Fitting a minibinder to the tail of a prolyl 4-hydroxylase domain protein

Near the C-terminus of this target sits a leucine, just where a helix ends and a short strand begins. The starting design, a 76-residue minibinder, met it with both a helix and a loop. The target is a bacterial protein annotated as containing a prolyl 4-hydroxylase alpha subunit domain. Every structure and binding outcome here was predicted by a model, and none was measured.

The target sequence: MMPLTSLSRTPDIFNSPDHEIQVLDDFLPSAGYYELADLISNEPLVYGSRSNPRTDPHGHWSRSFVQAGLMNLADVAVDLGLDDRLGPLMRAWEFLRDTQLANEVLIRCYLNGYTYGTDSYFHFDSQRPDEHTTVVYMNDYWDPDWGGETVFLDTHDEIVKSVLPKVNRAIIFPANVKHTARGVSRKCPVLRKTLIFKTRKRRSSNFERLSAFLRRAGAAKYGHKSGSLHDHLVRTFSLLEERRFDESVCFGGGLHSVYGTNAYGLAVLTFQDRAAVAEEFGSRAEELASLFAMLERPQTLESPRELTDQEAVVELRGGQTRSLPRDMFDDLRKVECANLTDQNELSRHTVLSAIWLTQRFDV

The starting binder: MRKYKKYRLEFPDGSVAIQVGNELEVHYEKDGEPEIARYLVLSENFEKENFFIRIAKGLALLEGIKDVKDYKFSVS

Computed backbone of the complex, before any changes:
């Protein structure tokens, strides 16, 4: 039988997500399912999860295991591995990753529990096209008369798929597909339990390596203008990578404030960490980050004291000057332009704006 | 399309920044000889007047033009 979209002739383009919604029965190996079910049966759930505590009339039961920050950038699978008690959960993630989601990283994992009276509205988990949601149904038995279907809509708000809970059943769908869990019937004598994995597409190996390092250094704990410090640093890295600058410049951008610049006084790394940073990302990237911490920026990068084809004379914080090789100065300008771009501040700087928008750092 | 709007800034020293398609040309003097520096602009906003003016000033400064505040703007 042909896919639904290939069978439709009028309208010629019916946007149905049905072929993007996977239903997988007997998903986990049996031993893996039952060790996971045992872990979950011992997990305390907390009542009261609500999207808006002031307007939502009812909460639901939940247990959060791991979560990335608001920008969904961090890979949090390593956090599952840090808790030996969560071994069955980590193995379930590894199986999902290895069999279904090879190019994705884990951004959130949690357990939901619904009773009679728990409802949710139709919603999107994310508008981002590179994210997926996996639901693993965690009830050992389910009667169809208990309700609790996961229901999916198309772009015209028509039901395109309805999936009942079933032992060891998983569903995988794009995060931007509209859906809901229907309430369970008064006939349902058990808590409807679902284990949720939220994922995003894996970015470059260098991005993921930088992200993991920054999380180990604690950068995800600190707020920044648009998310965490971790999020700012990996976005700065990405801006440079998109422009195809050398790896050392990209990592210099991703590390630019780890030693506590004037804009972010708390250092996530110290002087003792410089050798490890250079080992992981290269001496050039580490030098860029160290210099970025010392410079009177952005002013000395916008208008250096002197600039020739061979060197630049820059100001340090505290008023001293230093001569830099021209190529080092140009690389610092690349890092600063990306940093200011991520913060929506590049337009305040006439020369740096022009350099970034023409890629003429050598002039 | 065969034509773009041709934005132009003229600076007090007689130097000129001209939009030529997706490029910006800075026409200036170096050691008494006329020179042209050409730049490819990497932005979809390059069609906008205020964006052109800002970038043209930055590129003029890069080429050593000292006074970019007192310019004459025109469209051809």

That leucine was the target's L357. The binder's first helix lay along the target helix leading up to it, with R54 against S347, F51 against L357, I55 against S353 and L357, L59 against A354 and T358, and L61 and L62 around V351. Alongside, Y39 on the binder's fourth strand rested on T358 and R360, and L42 in the following loop formed a backbone hydrogen bond with L357. A script chose the replacements, building each mutant on the current lead, which at first was the starting design.

The first mutant was V41W, and the verdict was a predicted loss. The binder's V41, on the fourth strand, had only grazed the target's L357 and T358. With tryptophan there, the model could not place the binder with confidence. A large, rigid ring probably needed more room than this spot offered.

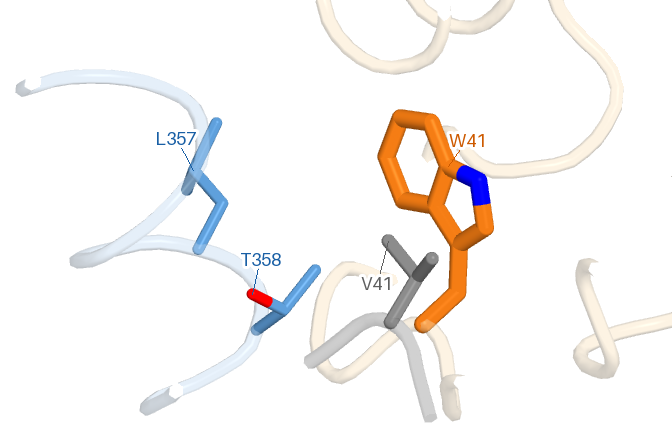
V41W beside the target's L357 and T358, with the old side chain in gray, the new one in orange and target residues in blue. Only one of the repeated predictions is pictured each time, with dashes for its possible hydrogen bonds; the text counts only contacts that most of the models share.

With F51Y, the binder appeared in the model to hold the target about as tightly as before. F51 in the binder's helix had leaned on the target's L357, whereas the tyrosine made no lasting contact. That touch seemed dispensable, at least with an aromatic ring still in place. The lead kept F51.

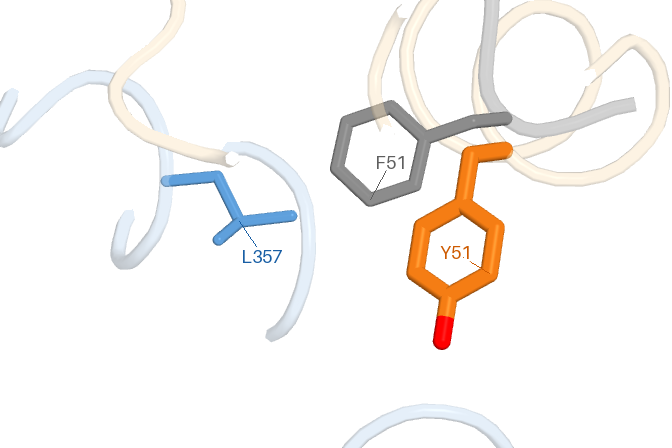
F51Y with the target's L357.

Next came I55T, and predicted binding worsened. I55, a turn further along the binder's helix, had nestled against the target's S353 and L357, and the mutant had no reliable bound arrangement. Threonine keeps isoleucine's branched shape but is shorter and polar, so it likely covered the greasy leucine less well.

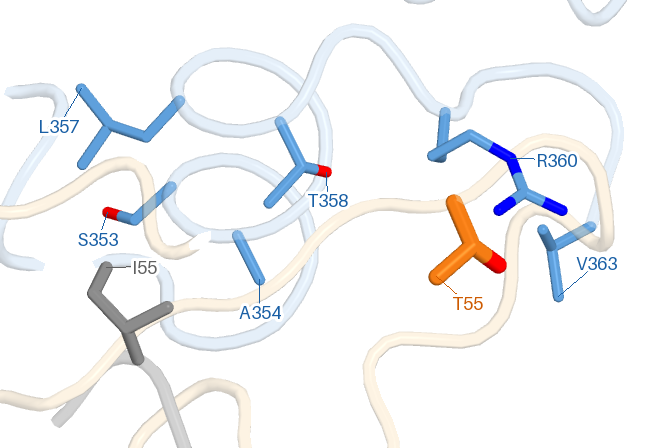
I55T laid onto the earlier design's pose, with target residues including S353, A354, L357 and T358.

In the modelled complex, Y39T/F51R bound less favorably than the current lead. The binder gave up the strand tyrosine that lay on the target's T358 and R360 and the helix phenylalanine that touched L357, and its position became uncertain. Shrinking one ring or putting a charge beside the leucine could each have hurt, and the pair could not be separated.

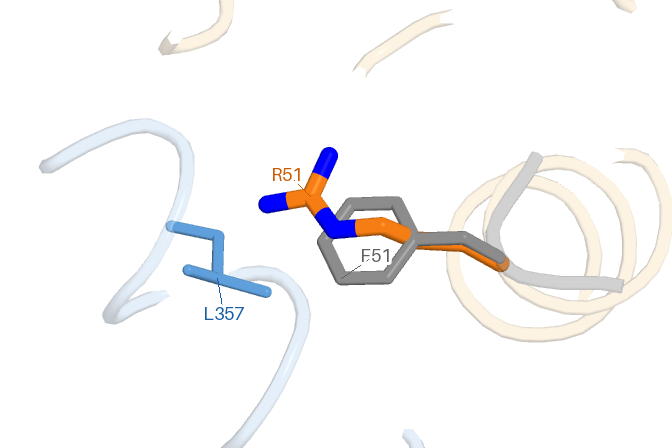
F51R from Y39T/F51R, laid onto the earlier design's pose beside the target's L357.

With Y39S alone, predicted binding was weaker than for the current lead, again without a trustworthy pose. A tyrosine ring can lie broadly across the target's T358 and the long stem of R360, which serine cannot reach across. Both mutants with a small residue at binder position 39 had lost ground, suggesting that this coverage mattered.

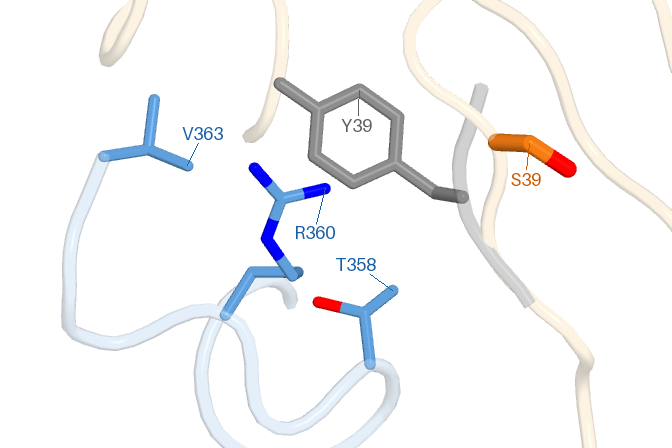
Y39S laid onto the earlier design's pose, with the target's T358, R360 and V363.

L42V was predicted to make the binder worse. The binder's L42 had hydrogen-bonded to the target's L357 through its backbone while its side chain touched L357 and Q359. Valine offers the same backbone groups, yet the model no longer settled on a complex. Leucine's particular reach and shape may have helped seat the loop.

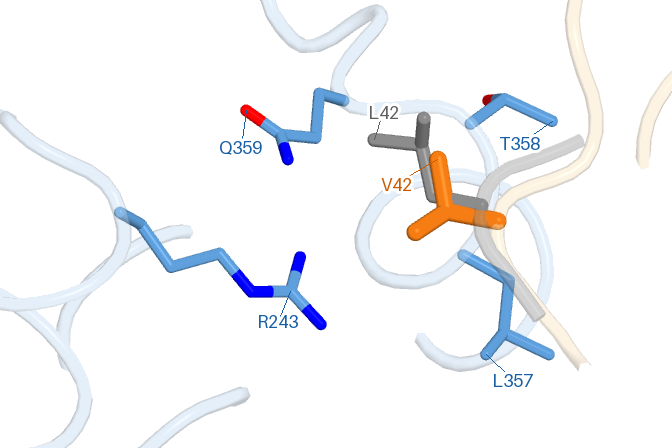
L42V among the target's R243, L357, T358 and Q359.

For N22R/R54H, the verdict was a predicted gain. Binder position 22, in a loop, stayed clear of the target before and after. In the helix, R54 had simply rested on the target's S347, but H54 hydrogen-bonded to the S347 backbone and to S353, and touched T350 too. A compact ring that can donate and accept hydrogen bonds suits such a patch of small polar residues. Histidine was the likelier contributor, though the replacements were not tested apart. Both entered the current lead.

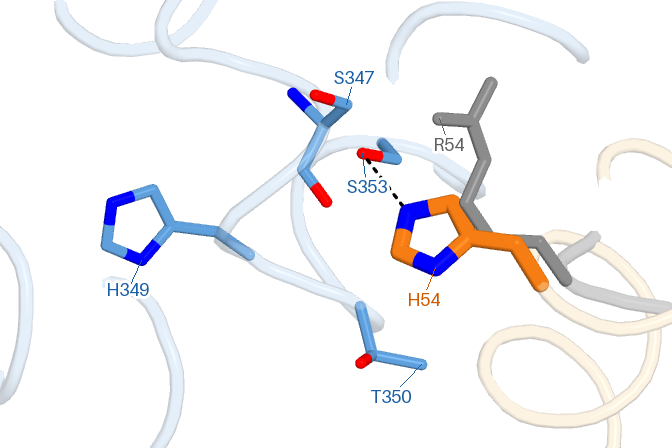
R54H from N22R/R54H, with the target's S347, H349, T350 and S353.

With K48S, the binder was expected to bind just as tightly as the current lead. Neither lysine nor serine at this binder loop position made steady contact with the target, consistent with a spot that had little say in binding. K48 stayed.

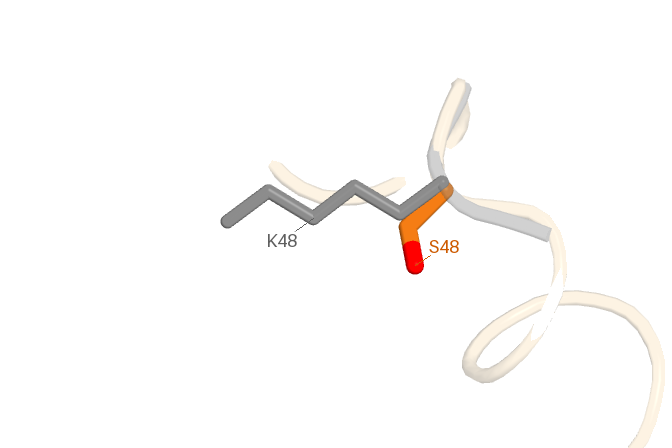
K48S, with the old binder laid onto the new pose and no target residue near enough to draw.

P12A followed, and predicted binding improved. This binder loop position was off the interface with either residue, and elsewhere H54 actually lost its hydrogen bond to the backbone of the target's S347. Alanine frees a backbone that proline constrains, but the contacts did not explain the gain. P12A was carried forward.

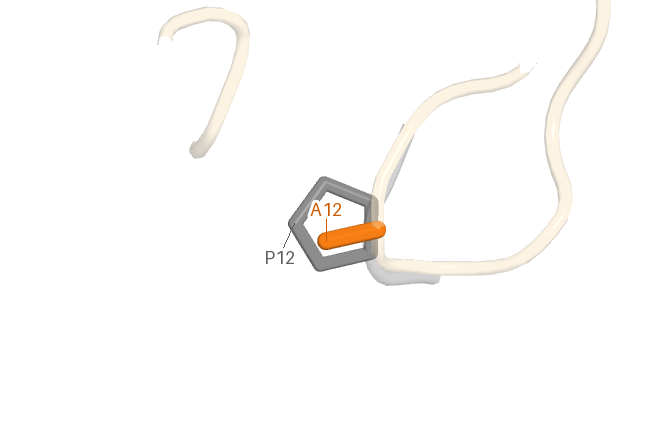
P12A, with no target residue near enough to draw.

In the model, I55F/L59P bound far less favorably than the current lead. The binder's I55 had been touching the target's L357, and L59 had covered A354 and T358, but the mutant could not be placed reliably. Proline lacks the amide hydrogen a helix needs and tends to kink it, while phenylalanine adds bulk. Either could have disturbed this face of the helix.

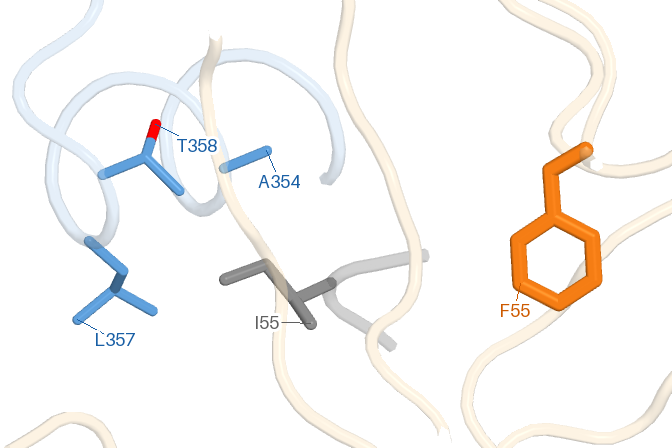
I55F from I55F/L59P, laid onto the earlier design's pose with the target's A354, L357 and T358.

With R38Q/G58L in place, predicted binding was far weaker, and no dependable complex emerged. R38 on the binder's fourth strand had shared a hydrogen bond, involving the backbone, with the target's R360. G58 in the binder's helix had just brushed T350, V351 and A354. Glycine lets helices approach closely, so leucine may have wedged them apart, though the loss of the arginine could also have contributed.

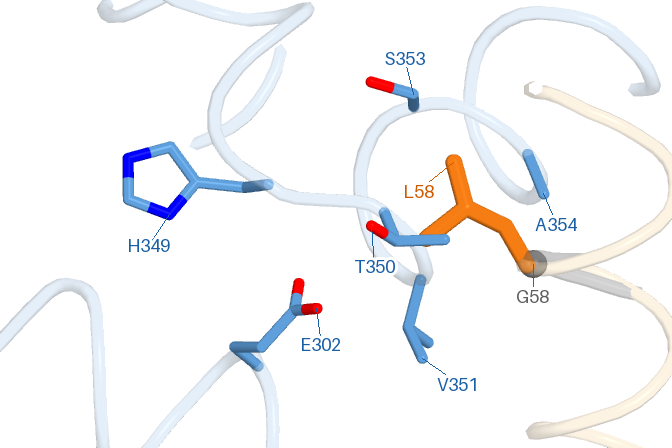
G58L from R38Q/G58L, laid onto the earlier design's pose with target residues including T350, V351, S353 and A354.

L42W made the binder much worse in the prediction. The tryptophan kept the backbone hydrogen bond to the target's L357 and still touched T358 and Q359, but it lost leucine's packing against L357 itself. The hydrogen bond was evidently not enough. With both a smaller and a larger side chain faring worse, this binder position seemed to call for leucine's shape.

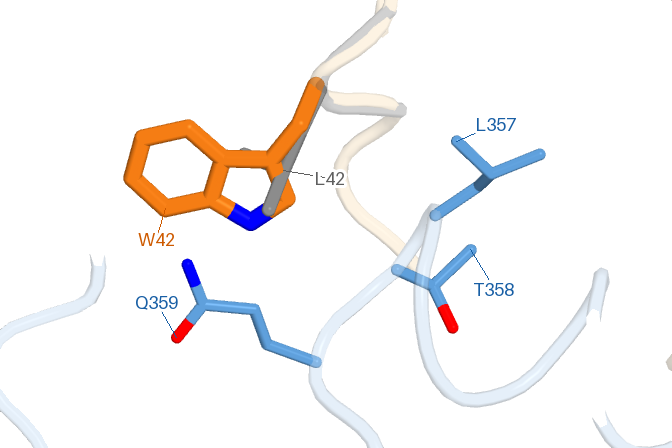
L42W with the target's L357, T358 and Q359, the old binder laid onto the new pose.

For H54S, the verdict was a large predicted loss. In the current lead, the binder's H54 lay against the target's S353 and hydrogen-bonded to it, whereas serine only skimmed T350. Serine can form hydrogen bonds too, but it was probably too short to bridge the gap. This single replacement supported the idea that histidine had helped in N22R/R54H.

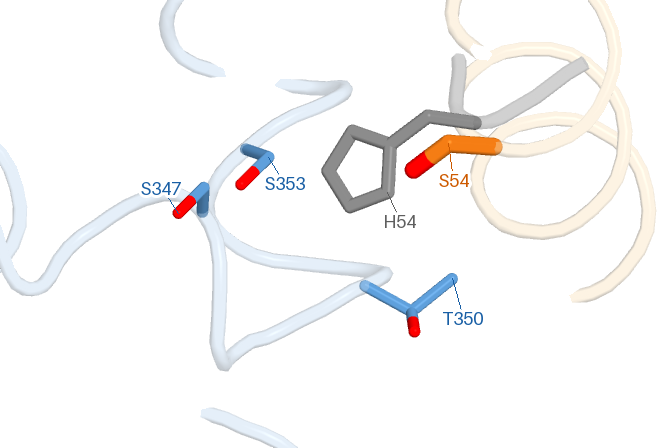
H54S with the target's S347, T350 and S353.

With I55W, the binder appeared to bind far less tightly in the model. Its isoleucine contact with the target's L357 gave way to an uncertain pose. Threonine, tryptophan and phenylalanine (the last alongside L59P) had now all fared worse here, which pointed to a snug space for a medium-sized aliphatic side chain.

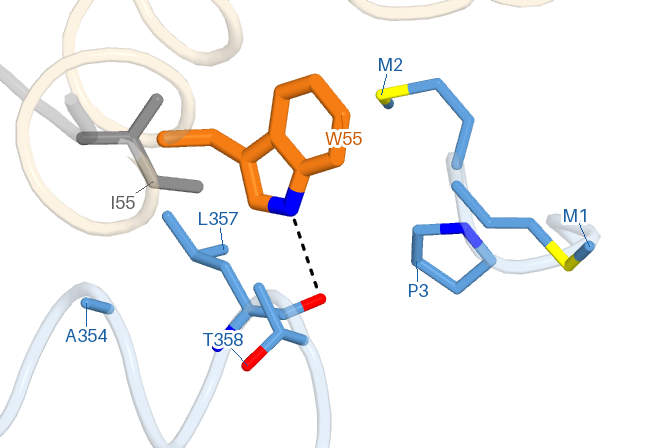
I55W with the target's A354, L357 and T358, along with M1, M2 and P3.

Then came E44K, and predicted binding improved greatly. Neither side chain at this binder loop position touched the target steadily. The change showed up at the binder's R38, which traded its hydrogen bond with the target's R360 for a backbone-to-backbone bond with F361 and packed against F361 and V363. Reversing the charge may have shifted how the neighboring strand settled, although the contacts did not reveal how. E44K joined the current lead.

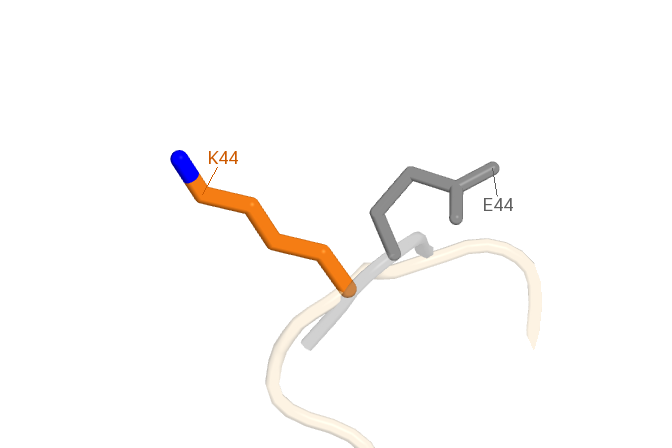
E44K, with no target residue near enough to draw.

In the modelled complex, L40Y bound about as favorably as the current lead. Like leucine, tyrosine on the binder's fourth strand made a backbone hydrogen bond with the target's Q359 and lay against F361, which suggested that either side chain could serve. The binder's F51 and H54 also picked up contacts with the target's F14, to no clear benefit. L40 was retained.

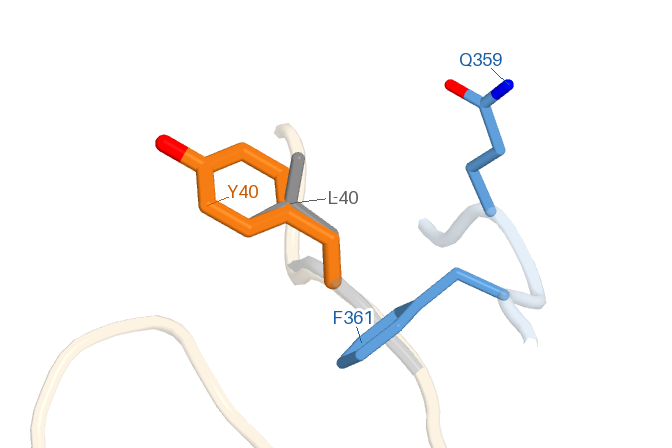
L40Y with the target's Q359 and F361, the old binder laid onto the new pose.

The best design overall was P12A/N22R/E44K/R54H, predicted to bind far better than the start and with a confidently modelled interface.

Its sequence: MRKYKKYRLEFADGSVAIQVGRELEVHYEKDGEPEIARYLVLSKNFEKENFFIHIAKGLALLEGIKDVKDYKFSVS

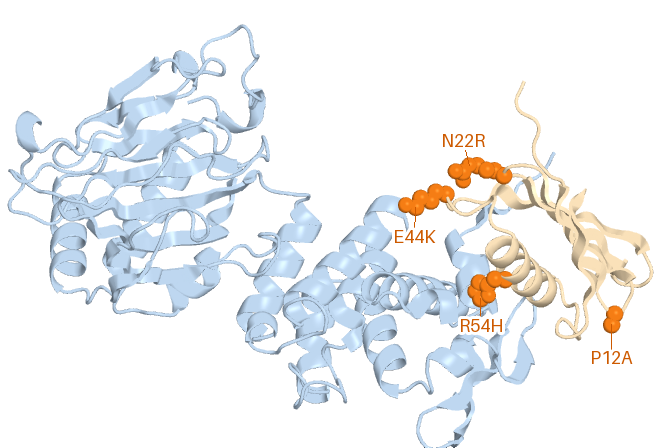
The final complex, with the target in pale blue, the binder in pale orange and side chains that differ from the start as orange spheres.

The predictions favored a binder that paired with the target's strand while covering the helix before it. In the final model, the backbones of binder residues R38, L40 and L42 hydrogen-bonded to the target's F361, Q359 and L357, respectively. The preferred side chains were a broad aromatic at 39 over the target's T358 to R360, and leucine at 42 and isoleucine at 55 against L357. Histidine was favored at 54, where it bonded to S353 and once again to the S347 backbone. The binder's L59, L61 and L62 covered the target's V351, A354, I355 and T358, and E63 formed a salt bridge with R360, though none of these binder residues was varied alone. Away from the interface, the model preferred alanine at 12 and lysine at 44, and it tolerated tyrosine at 40 or 51 and serine at 48.

The predictions argued against small side chains at binder positions 39 and 54, tryptophan at 41, and moving either up or down in size at 42 and 55. Arginine at 51, glutamine at 38, leucine at 58 and proline at 59 were also suspect, but each appeared only as half of a losing pair.